Mutating a minibinder against a Fido domain-containing protein

The target is a bacterial Fido domain-containing protein.

Target sequence: MTDEFIRRVHQDMFGGIWDWAGKYRTGSTNIGIDWHQIPEQIAQIVGDFEFWNSPQSKMDAVEIAARLQNRLTRVHPFKNGNGRHARLITDIFFHSQGHKLPQWPQLQMLPRGDIIRNQYVLAMRKADMEDYRDLIKFIEQWL

Starting binder sequence: MNIEKLSKDDKQFLIAFKVGLMWLKRDNPEFYKKYKKQAKEIVKGDKGAMKLLRKLFSKIMSQ

Computed backbone of the complex, before any changes:
């Protein structure tokens, strides 16, 4: 997990359709942090991931994946494609651990007010407040 | 193609590509069959296989 890897994955996903793929945004979006803070906040995610994935943390793969997915979503580092990018990053992590992948529901296909979509949104809101328990349970539901 | 001689970046990409195919198998089985076949043909080639796989990956992810 490195800054370069995070950018490269986005370029590999979207380089065929967007000439800015793999480059952090330099402007505001409806969601996400101040773009001036993106390089520092990505470096924080990388450093935190190195600790979470270390023997010292004893954190399991599902919690690491939940934290990683939420932290990337909070930063919103690219102009577009952040949702699929964060999910792909966490599934690459699961695969690298020999962990089975969640059979994610197609969240983009679910209408507003759907029970499953609401569970995910509420779990992400709690994760924004550093409470990952519901997001972990959500991921585990689909394993 | 000799996987052990690939760069660290190319090895990491192949993991992403494998995950991308798993997504496609789940979401679009007919496109999965098509693109898996294309990936096998690209790998059987030699020079430039990784460049072609990266182009194919972008098509897979835009489905």
């Amino acid at each position: 997990m490195t800054d370069e890897f995070i950018r490269r994955v986005h370029q590999d996903m979207f380089g065929g359709i967007w000439d800015w793929a793999g480059k952090y945004r330099t402007g505001s979006t409806n969601i996400g942090i101040d773009w001036h803070q993106i390089p520092e906040q990505i470096a924080q995610i990388v450093g935190d991931f190195e600790f979470w994935n270390s023997p010292q943390s004893k954190m399991d793969a599902v919690e690491i994946a939940a934290r990683l997915q939420n932290r990337l979503t909070r930063v919103h580092p690219f102009k577009n494609g952040n949702g699929r990018h964060a999910r792909l990053i966490t599934d690459i992590f699961f695969h690298s651990q020999g962990h089975k992948l969640p059979q994610w529901p197609q969240l983009q296909m679910l209408p507003r007010g759907d029970i499953i979509r609401n569970q995910y949104v509420l779990a992400m809101r709690k994760a924004d407040m550093e409470d990952y328990r519901d997001l972990i349970k959500f991921i585990e539901q689909w394993l | 193609m000799n996987i052990e001689k690939l760069s660290k970046d190319d090895k990491q990409f192949l993991i992403a590509f494998k995950v991308g195919l798993m997504w496609l198998k789940r979401d679009n089985p007919e496109f999965y069959k098509k693109y898996k076949k294309q990936a096998k043909e690209i790998v059987k080639g030699d020079k430039g296989a990784m460049k072609l796989l990266r182009k194919l990956f972008s098509k897979i992810m835009s489905q």

All structures and outcomes here are computed rather than measured, so real binding may differ.

1. Is the binder variant p.Gln12Met/p.Phe13Leu/p.Ala16Glu/p.Arg54Gln predicted to improve on the starting design, the initial baseline? Result: No, it is a large step backward. The candidate cannot be placed reliably on the target. In the baseline, binder Gln12, Phe13 and Ala16 on helix 1 rest against target Phe5, Asp12 and Ile92 respectively, while binder Arg54 on helix 3 forms a salt bridge with target Asp12. Losing that bridge and putting a charge beside a hydrophobic isoleucine could both hurt.

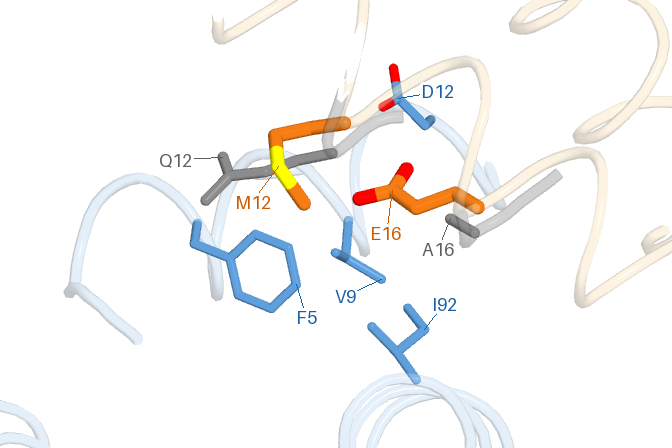
Mutations p.Gln12Met/p.Ala16Glu are overlaid on the baseline pose near target Phe5 and Ile92, with old side chains gray, new ones orange and target residues blue. Only one of the repeated predictions is pictured each time, with dashes for its possible hydrogen bonds; the text goes by what most predictions agree on, which may be fewer bonds.

2. Does p.Arg26Thr/p.Asp27Tyr/p.Arg54Tyr/p.Ser58Ile make the binder less effective? Result: Yes, it is predicted to be far less effective. No dependable complex emerges. In the baseline, binder Arg26 only grazes the target, but Asp27 hydrogen-bonds to target Gln106, and binder Ser58 to the backbone of target Met13 and Gly16. Isoleucine lacks serine's hydroxyl and tyrosine lacks the charge of binder Arg54, so lost polar contacts are a plausible cause.

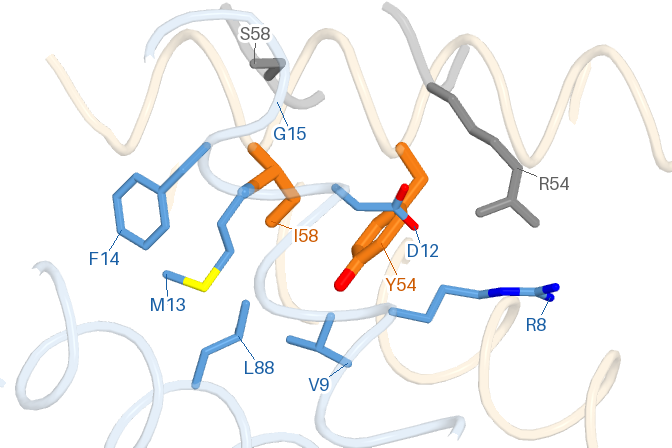
Mutations p.Arg54Tyr/p.Ser58Ile are shown with target Arg8, Asp12 and Met13.

3. Should p.Ala16Ser/p.Lys18Arg/p.Met22Ile/p.Phe57Lys be carried forward? Result: No; it is expected to undermine binding severely. Its position on the target is uncertain. The baseline's Ala16, Lys18 and Met22 touch target Ile92, His95 and Leu101 respectively, and binder Phe57 lies against target Asp12, Met13 and Leu88. Lysine may suit that last, largely nonpolar patch poorly, though its effect cannot be separated from the others.

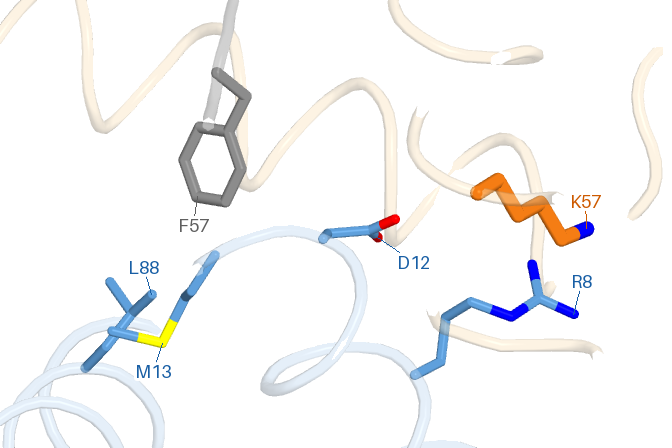
Mutation p.Phe57Lys is overlaid on the baseline pose beside target Asp12, Met13 and Leu88.

4. Does p.Ile15Val/p.Trp23Phe/p.Phe57Ala/p.Met61Asn leave binding unchanged? Result: No, predicted binding drops sharply. There is no trustworthy arrangement to inspect, but every mutation shrinks a contacting side chain. Binder Trp23 normally lies against target Arg87 and Leu88 and hydrogen-bonds to target Asp91, a bond that phenylalanine's ring cannot make. On helix 3, the binder also gives up the bulk of Phe57 and Met61, probably leaving target Met13 less well covered.

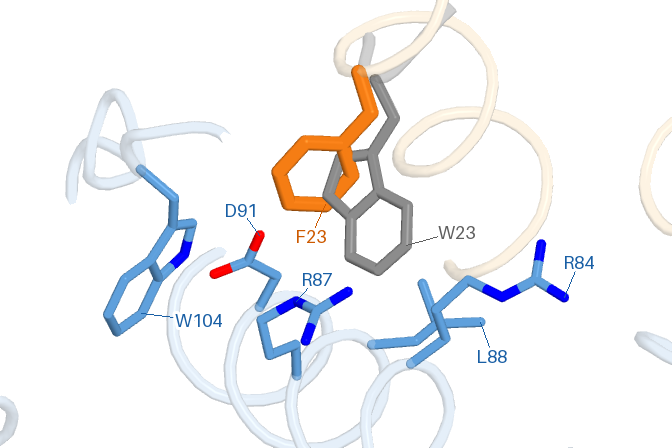
Mutation p.Trp23Phe is overlaid on the baseline pose near target Arg87, Leu88 and Asp91.

5. What does p.Gln12Glu do to affinity for the target? Result: It raises predicted affinity, and this candidate becomes the baseline. The helix 1 glutamate keeps glutamine's contact with target Phe5 and adds a salt bridge to target Arg8. The side chains are almost the same shape, so the new charge is the likely benefit. Elsewhere, binder Asp9 settles against target Arg8, binder Arg54 no longer sits close to that like charge, and binder Ile15 eases away from target His95.

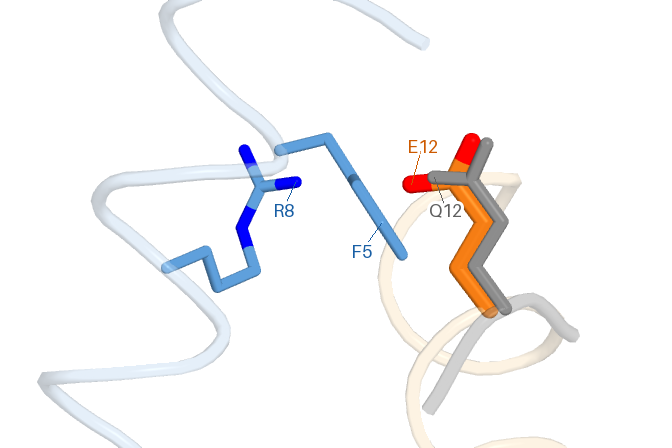
Mutation p.Gln12Glu is shown with target Phe5 and Arg8.

6. Is the p.Ile15Leu variant predicted to be the better binder? Result: No, it is predicted to be comparable, and it is not kept. On binder helix 1, isoleucine only brushes target Ile92 and His95, whereas leucine makes fuller contact with both. However, binder Asp9 loses its packing against target Arg8, and binder Arg54 again approaches that positive charge. These shifts may cancel out.

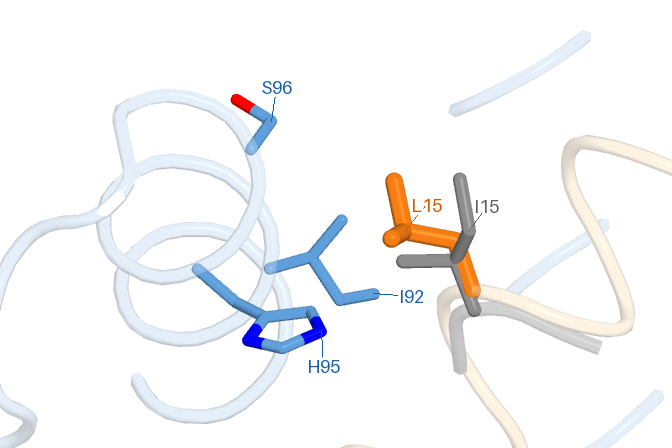
Mutation p.Ile15Leu is shown with target Ile92, His95 and Ser96.

7. Is p.Asp9Glu/p.Phe13Leu/p.Ile15Thr/p.Met61Ser predicted to be an improvement on the baseline? Result: No, it is a major setback. The prediction finds no convincing placement. In the baseline, binder Met61 touches target Met13 and has a backbone hydrogen bond with target Arg84, while binder Phe13 leans on target Asp12. Smaller side chains may loosen this fit, but no single mutation can be blamed.

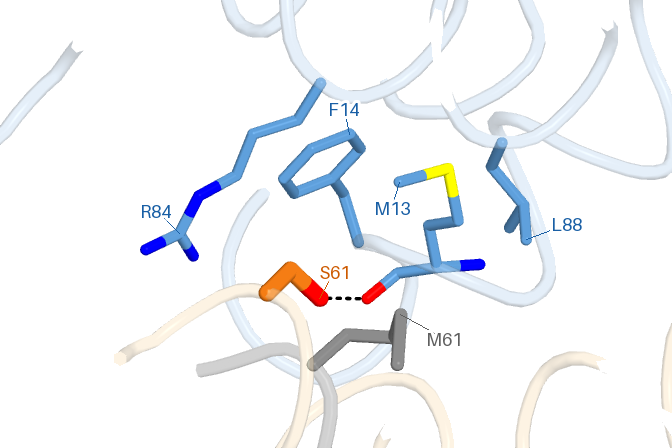
Mutation p.Met61Ser is shown with target Met13, Arg84 and Leu88.

8. Does p.Val19Lys render the binder less effective? Result: Yes, modelled binding is much weaker. Binder Val19, on helix 1, nestles among target Leu88, Asp91, Ile92 and His95, and with lysine there the complex is no longer well defined. Although target Asp91 offers an opposite charge, this snug, partly hydrophobic site probably cannot accommodate a long, charged side chain.

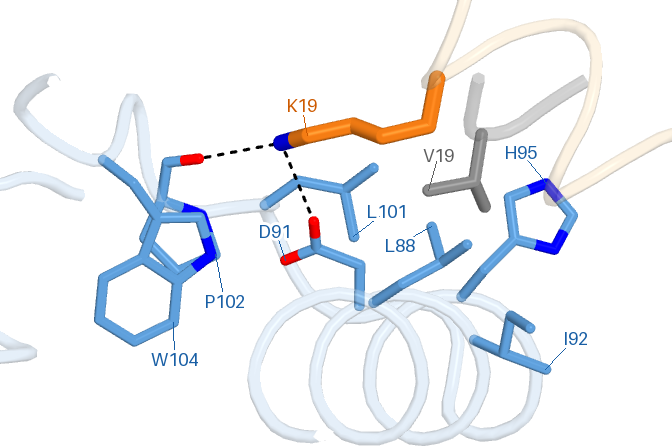
Mutation p.Val19Lys is shown with target Leu88, Asp91, Ile92 and His95.

9. Should p.Glu12Ala/p.Ala16Arg/p.Met22Trp/p.Arg26Lys be adopted? Result: No; it is predicted to weaken binding greatly. Binder Arg16 reaches target Phe5, Val9 and Ile92 and forms a salt bridge with target Asp12. Binder Trp22 spreads across target Leu101 to Gln103, and binder Lys26 hydrogen-bonds to the backbone of target Trp104. Against these gains, binder Ala12 loses target Phe5 and Arg8, binder Lys18 loses target His95, and binder Val19 loses target Asp91. The contacts alone do not explain so large a decline.

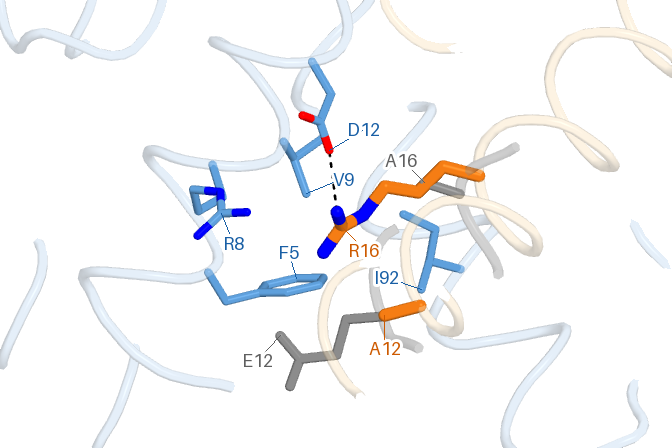
Mutations p.Glu12Ala/p.Ala16Arg are shown with target Phe5, Arg8, Asp12 and Ile92.

10. Does p.Glu12Leu leave binding as it is? Result: No, computed binding goes down. Leucine still touches target Phe5 but cannot form the salt bridge with target Arg8. Binder Ile15 gains contact with target Ile92 and His95 as binder Val19 loses it. Since both glutamine and leucine fare worse than glutamate, negative charge appears to matter at binder position 12.

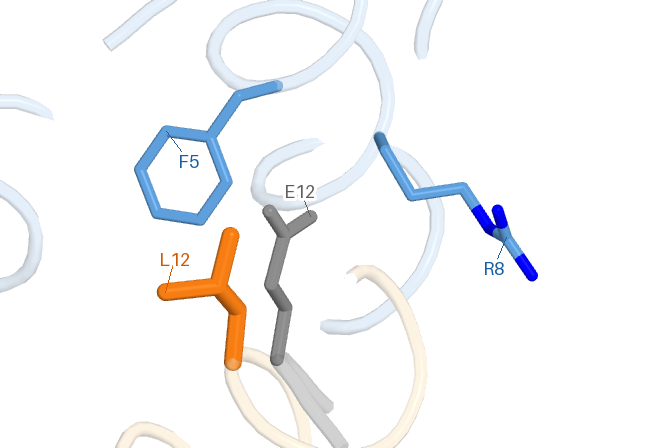
Mutation p.Glu12Leu is shown with target Phe5 and Arg8.

11. How does p.Asp9Asn affect affinity? Result: It leaves predicted affinity about the same, so the baseline stays. This helix 1 residue still rests against target Arg8, but a hydrogen bond replaces its salt bridge. The neutral amide also removes a negative charge from beside target Glu4. Reduced attraction and reduced repulsion may roughly balance.

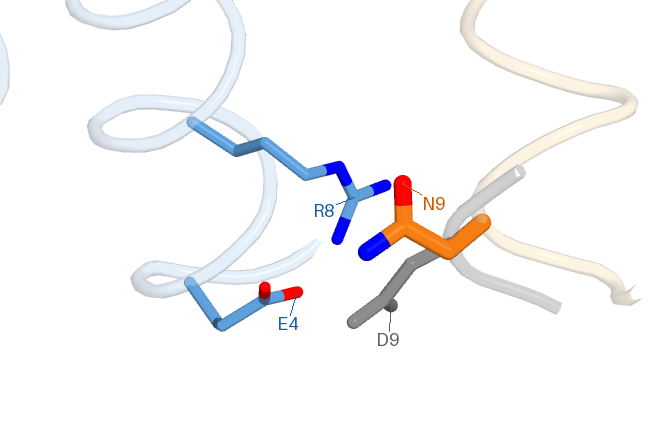
Mutation p.Asp9Asn is shown with target Glu4 and Arg8.

12. Is the p.Arg54Ala variant predicted to bind better? Result: No, it is predicted to be far worse. Alanine cannot make the salt bridge from binder helix 3 to target Asp12, and the candidate has no reliable docking position. Because this mutation comes alone, it shows that the modelled interface depends on the arginine, most likely through that charge pair.

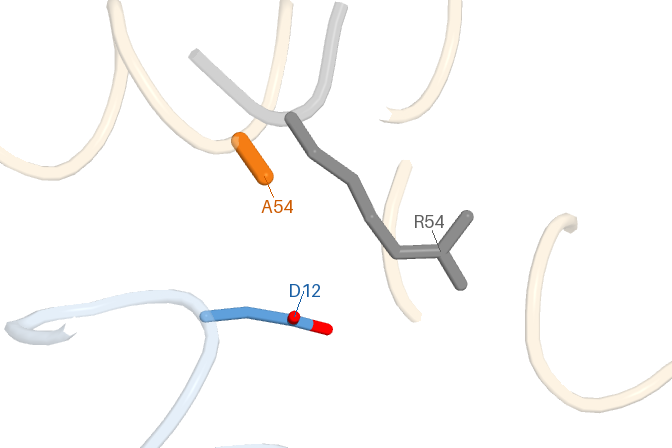
Mutation p.Arg54Ala is shown with target Asp12.

13. Is p.Glu12Leu/p.Arg26Gln/p.Phe57Leu/p.Met61Phe expected to improve on the baseline? Result: No, it is predicted to fall far behind. Binder Leu12 lacks the bridge to target Arg8, and binder Leu57 keeps target Asp12 but loses target Met13. Binder Phe61 adds contact with target Leu88, and binder Gln26 hydrogen-bonds to the target backbone at Gln103 and Trp104. Meanwhile, binder Lys18 and Val19 both lose target His95. The decline exceeds that of p.Glu12Leu alone, suggesting that the other mutations together add a cost.

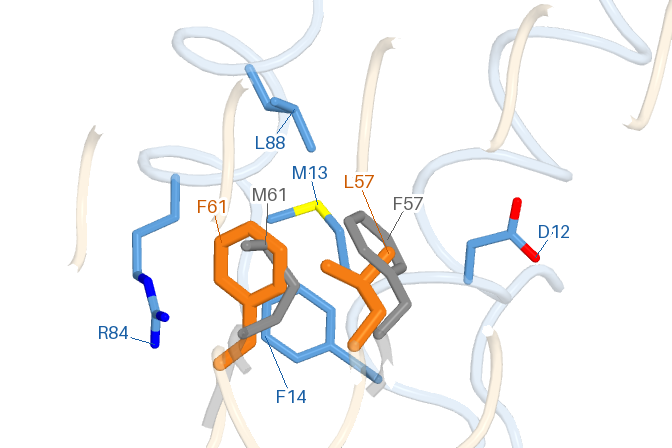
Mutations p.Phe57Leu/p.Met61Phe are shown with target Asp12, Met13 and Leu88.

14. Does p.Glu12His/p.Phe13His/p.Arg26Gln/p.Ser58Asp make the binder less effective? Result: Yes, much less effective in the prediction. The bound arrangement is unresolved, so any explanation rests on the old contacts. Histidine at binder position 12 removes the negative charge that pairs with target Arg8. Aspartate at binder position 58 replaces a serine that bonds to the target backbone, and may sit badly near carbonyl oxygens.

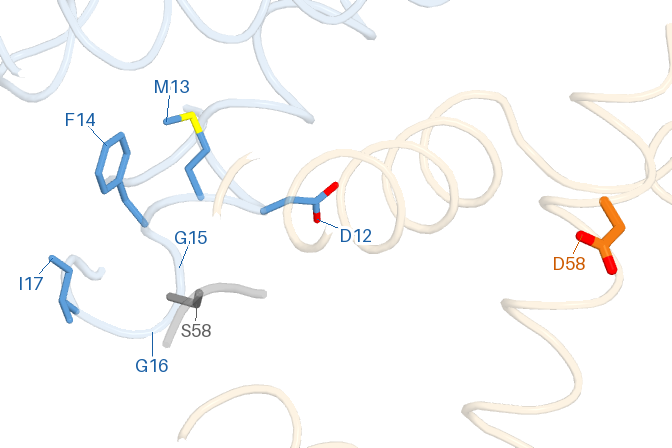
Mutation p.Ser58Asp is overlaid on the baseline pose near target Asp12, Met13 and Gly16.

15. Should p.Phe13Tyr/p.Ala16Met/p.Arg54Met/p.Phe57Ile go into the design? Result: No; it is expected to damage binding badly. No credible complex is found. Methionine cannot reproduce the bridge from binder Arg54 to target Asp12, and the binder's Phe13 and Phe57, which touch that same aspartate, change too. A longer side chain at binder position 16 might also crowd target Ile92.

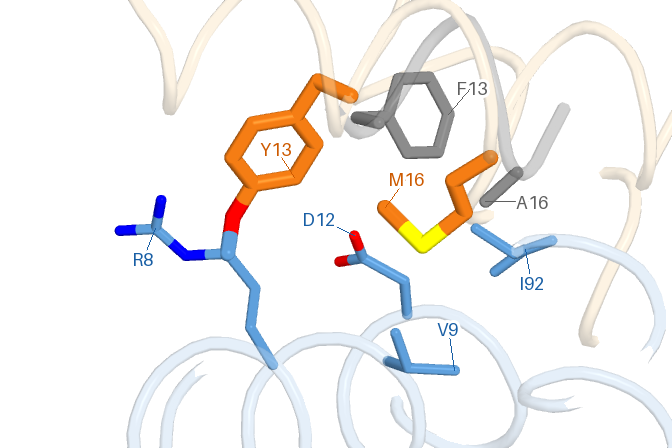
Mutations p.Phe13Tyr/p.Ala16Met are shown with target Val9, Asp12 and Ile92.

16. Does p.Val19Ile/p.Arg26Tyr/p.Phe57His/p.Met61Lys leave binding unchanged? Result: No, modelled binding falls steeply. Where the candidate sits is unclear. Isoleucine adds bulk at the enclosed site of binder Val19, and tyrosine replaces an arginine lying along target Gln103 and Trp104. Histidine and lysine bring polarity to binder positions that cover target Met13. Any of these could contribute.

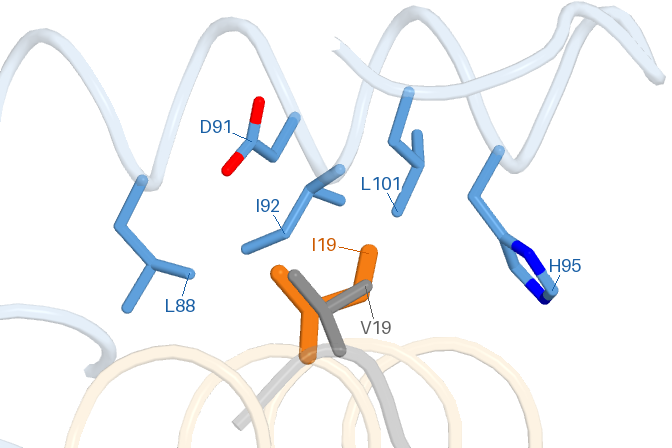
Mutation p.Val19Ile is shown with target Leu88, Asp91, Ile92 and His95.

17. What does p.Ile3Leu/p.Lys18Arg/p.Trp23Ser/p.Arg54Ala do to affinity? Result: It lowers predicted affinity greatly. The candidate lacks a clear binding mode. Binder Ile3 lies in a loop with no lasting target contact, and binder Lys18 touches target His95. Serine at binder position 23 removes the ring that meets target Arg87, Leu88 and Asp91. Since p.Arg54Ala is very damaging alone, little can be concluded about the other mutations.

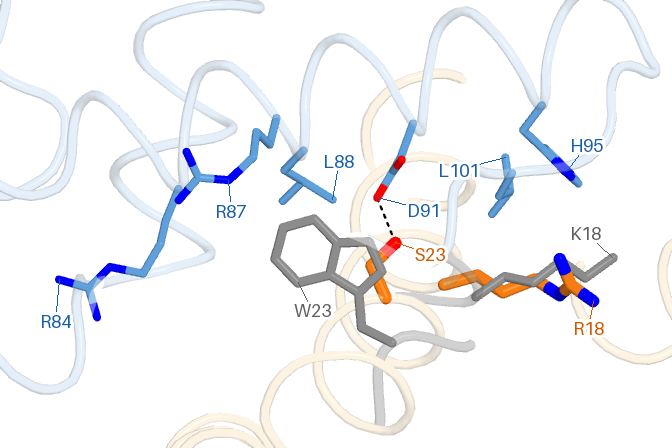
Mutations p.Lys18Arg/p.Trp23Ser are shown with target Arg87, Leu88, Asp91 and His95.

18. Is the p.Asp9Glu/p.Ile15Leu/p.Lys18Glu/p.Ser62Ala variant predicted to be the better binder? Result: Yes, it is predicted to be better and becomes the baseline. On helix 1, binder Glu9 keeps the bridge to target Arg8 without lying close to target Glu4, and binder Glu18 hydrogen-bonds to target His95, which lysine simply rested against. Binder Leu15 only skims the target, and binder position 62 on helix 3 has no consistent contact before or after. Binder Trp23 loses packing against target Asp91 but keeps its hydrogen bond, and binder Ser58 loses its bond to the backbone of target Met13. The new glutamates plausibly help, but neither is tested alone.

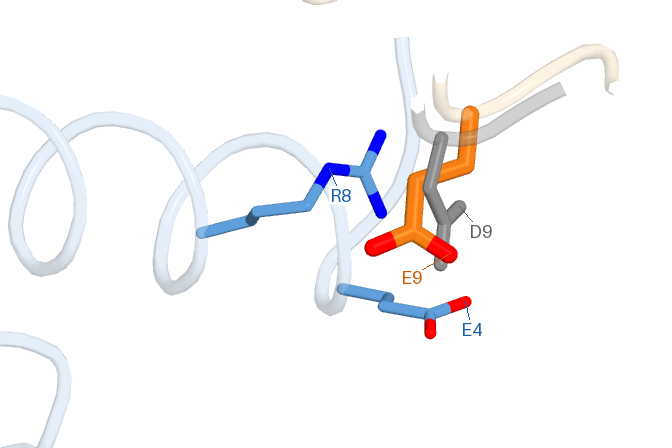
Mutation p.Asp9Glu is shown with target Glu4 and Arg8.

The best design overall is candidate 18, which carries p.Asp9Glu/p.Gln12Glu/p.Ile15Leu/p.Lys18Glu/p.Ser62Ala. It is predicted to bind better than the starting design, and its interface is modelled with confidence.

Final binder sequence: MNIEKLSKEDKEFLLAFEVGLMWLKRDNPEFYKKYKKQAKEIVKGDKGAMKLLRKLFSKIMAQ

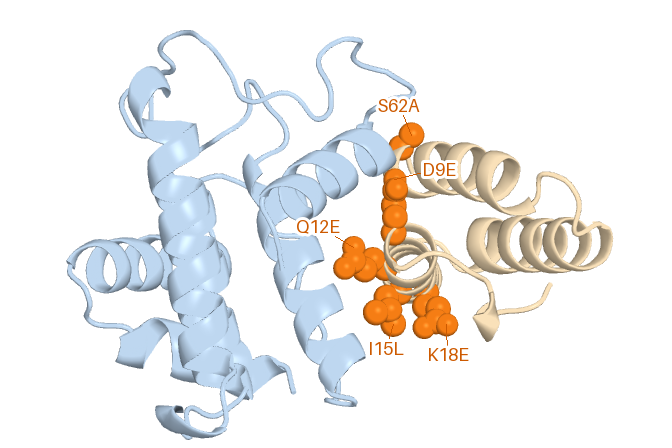
The whole final complex is shown with the target pale blue, the binder pale orange and side chains that differ from the start as orange spheres.

What does this target want from a binder? The predictions favor complementary charges around target Arg8 and Asp12. The clearest evidence supports glutamate at binder position 12, paired with target Arg8, and arginine at binder position 54, paired with target Asp12. Binder position 9 is more forgiving, accepting aspartate or asparagine about equally. Glutamate there and at binder position 18, facing target His95, is favored only as part of a combination.

The predictions also favor keeping the nonpolar contacts, notably a compact valine at binder position 19 against the target helix that bears Leu88 and Ile92. The best design retains small Ala16 and aromatic Trp23 along that helix, Met22 against target Leu101, and Phe13, Phe57 and Met61 around target Asp12 and Met13. Binder Trp23, Asp27 and Ser58 supply hydrogen bonds to target Asp91, Gln106 and Gly16 respectively. Apart from Val19, these binder residues change only in groups, so their individual importance is less certain.

The predictions argue against putting lysine at binder position 19, removing the charge at binder positions 12 or 54, or replacing several of the large nonpolar contact residues together. Extra contacts alone are a poor guide, since candidates can gain them and still lose predicted affinity.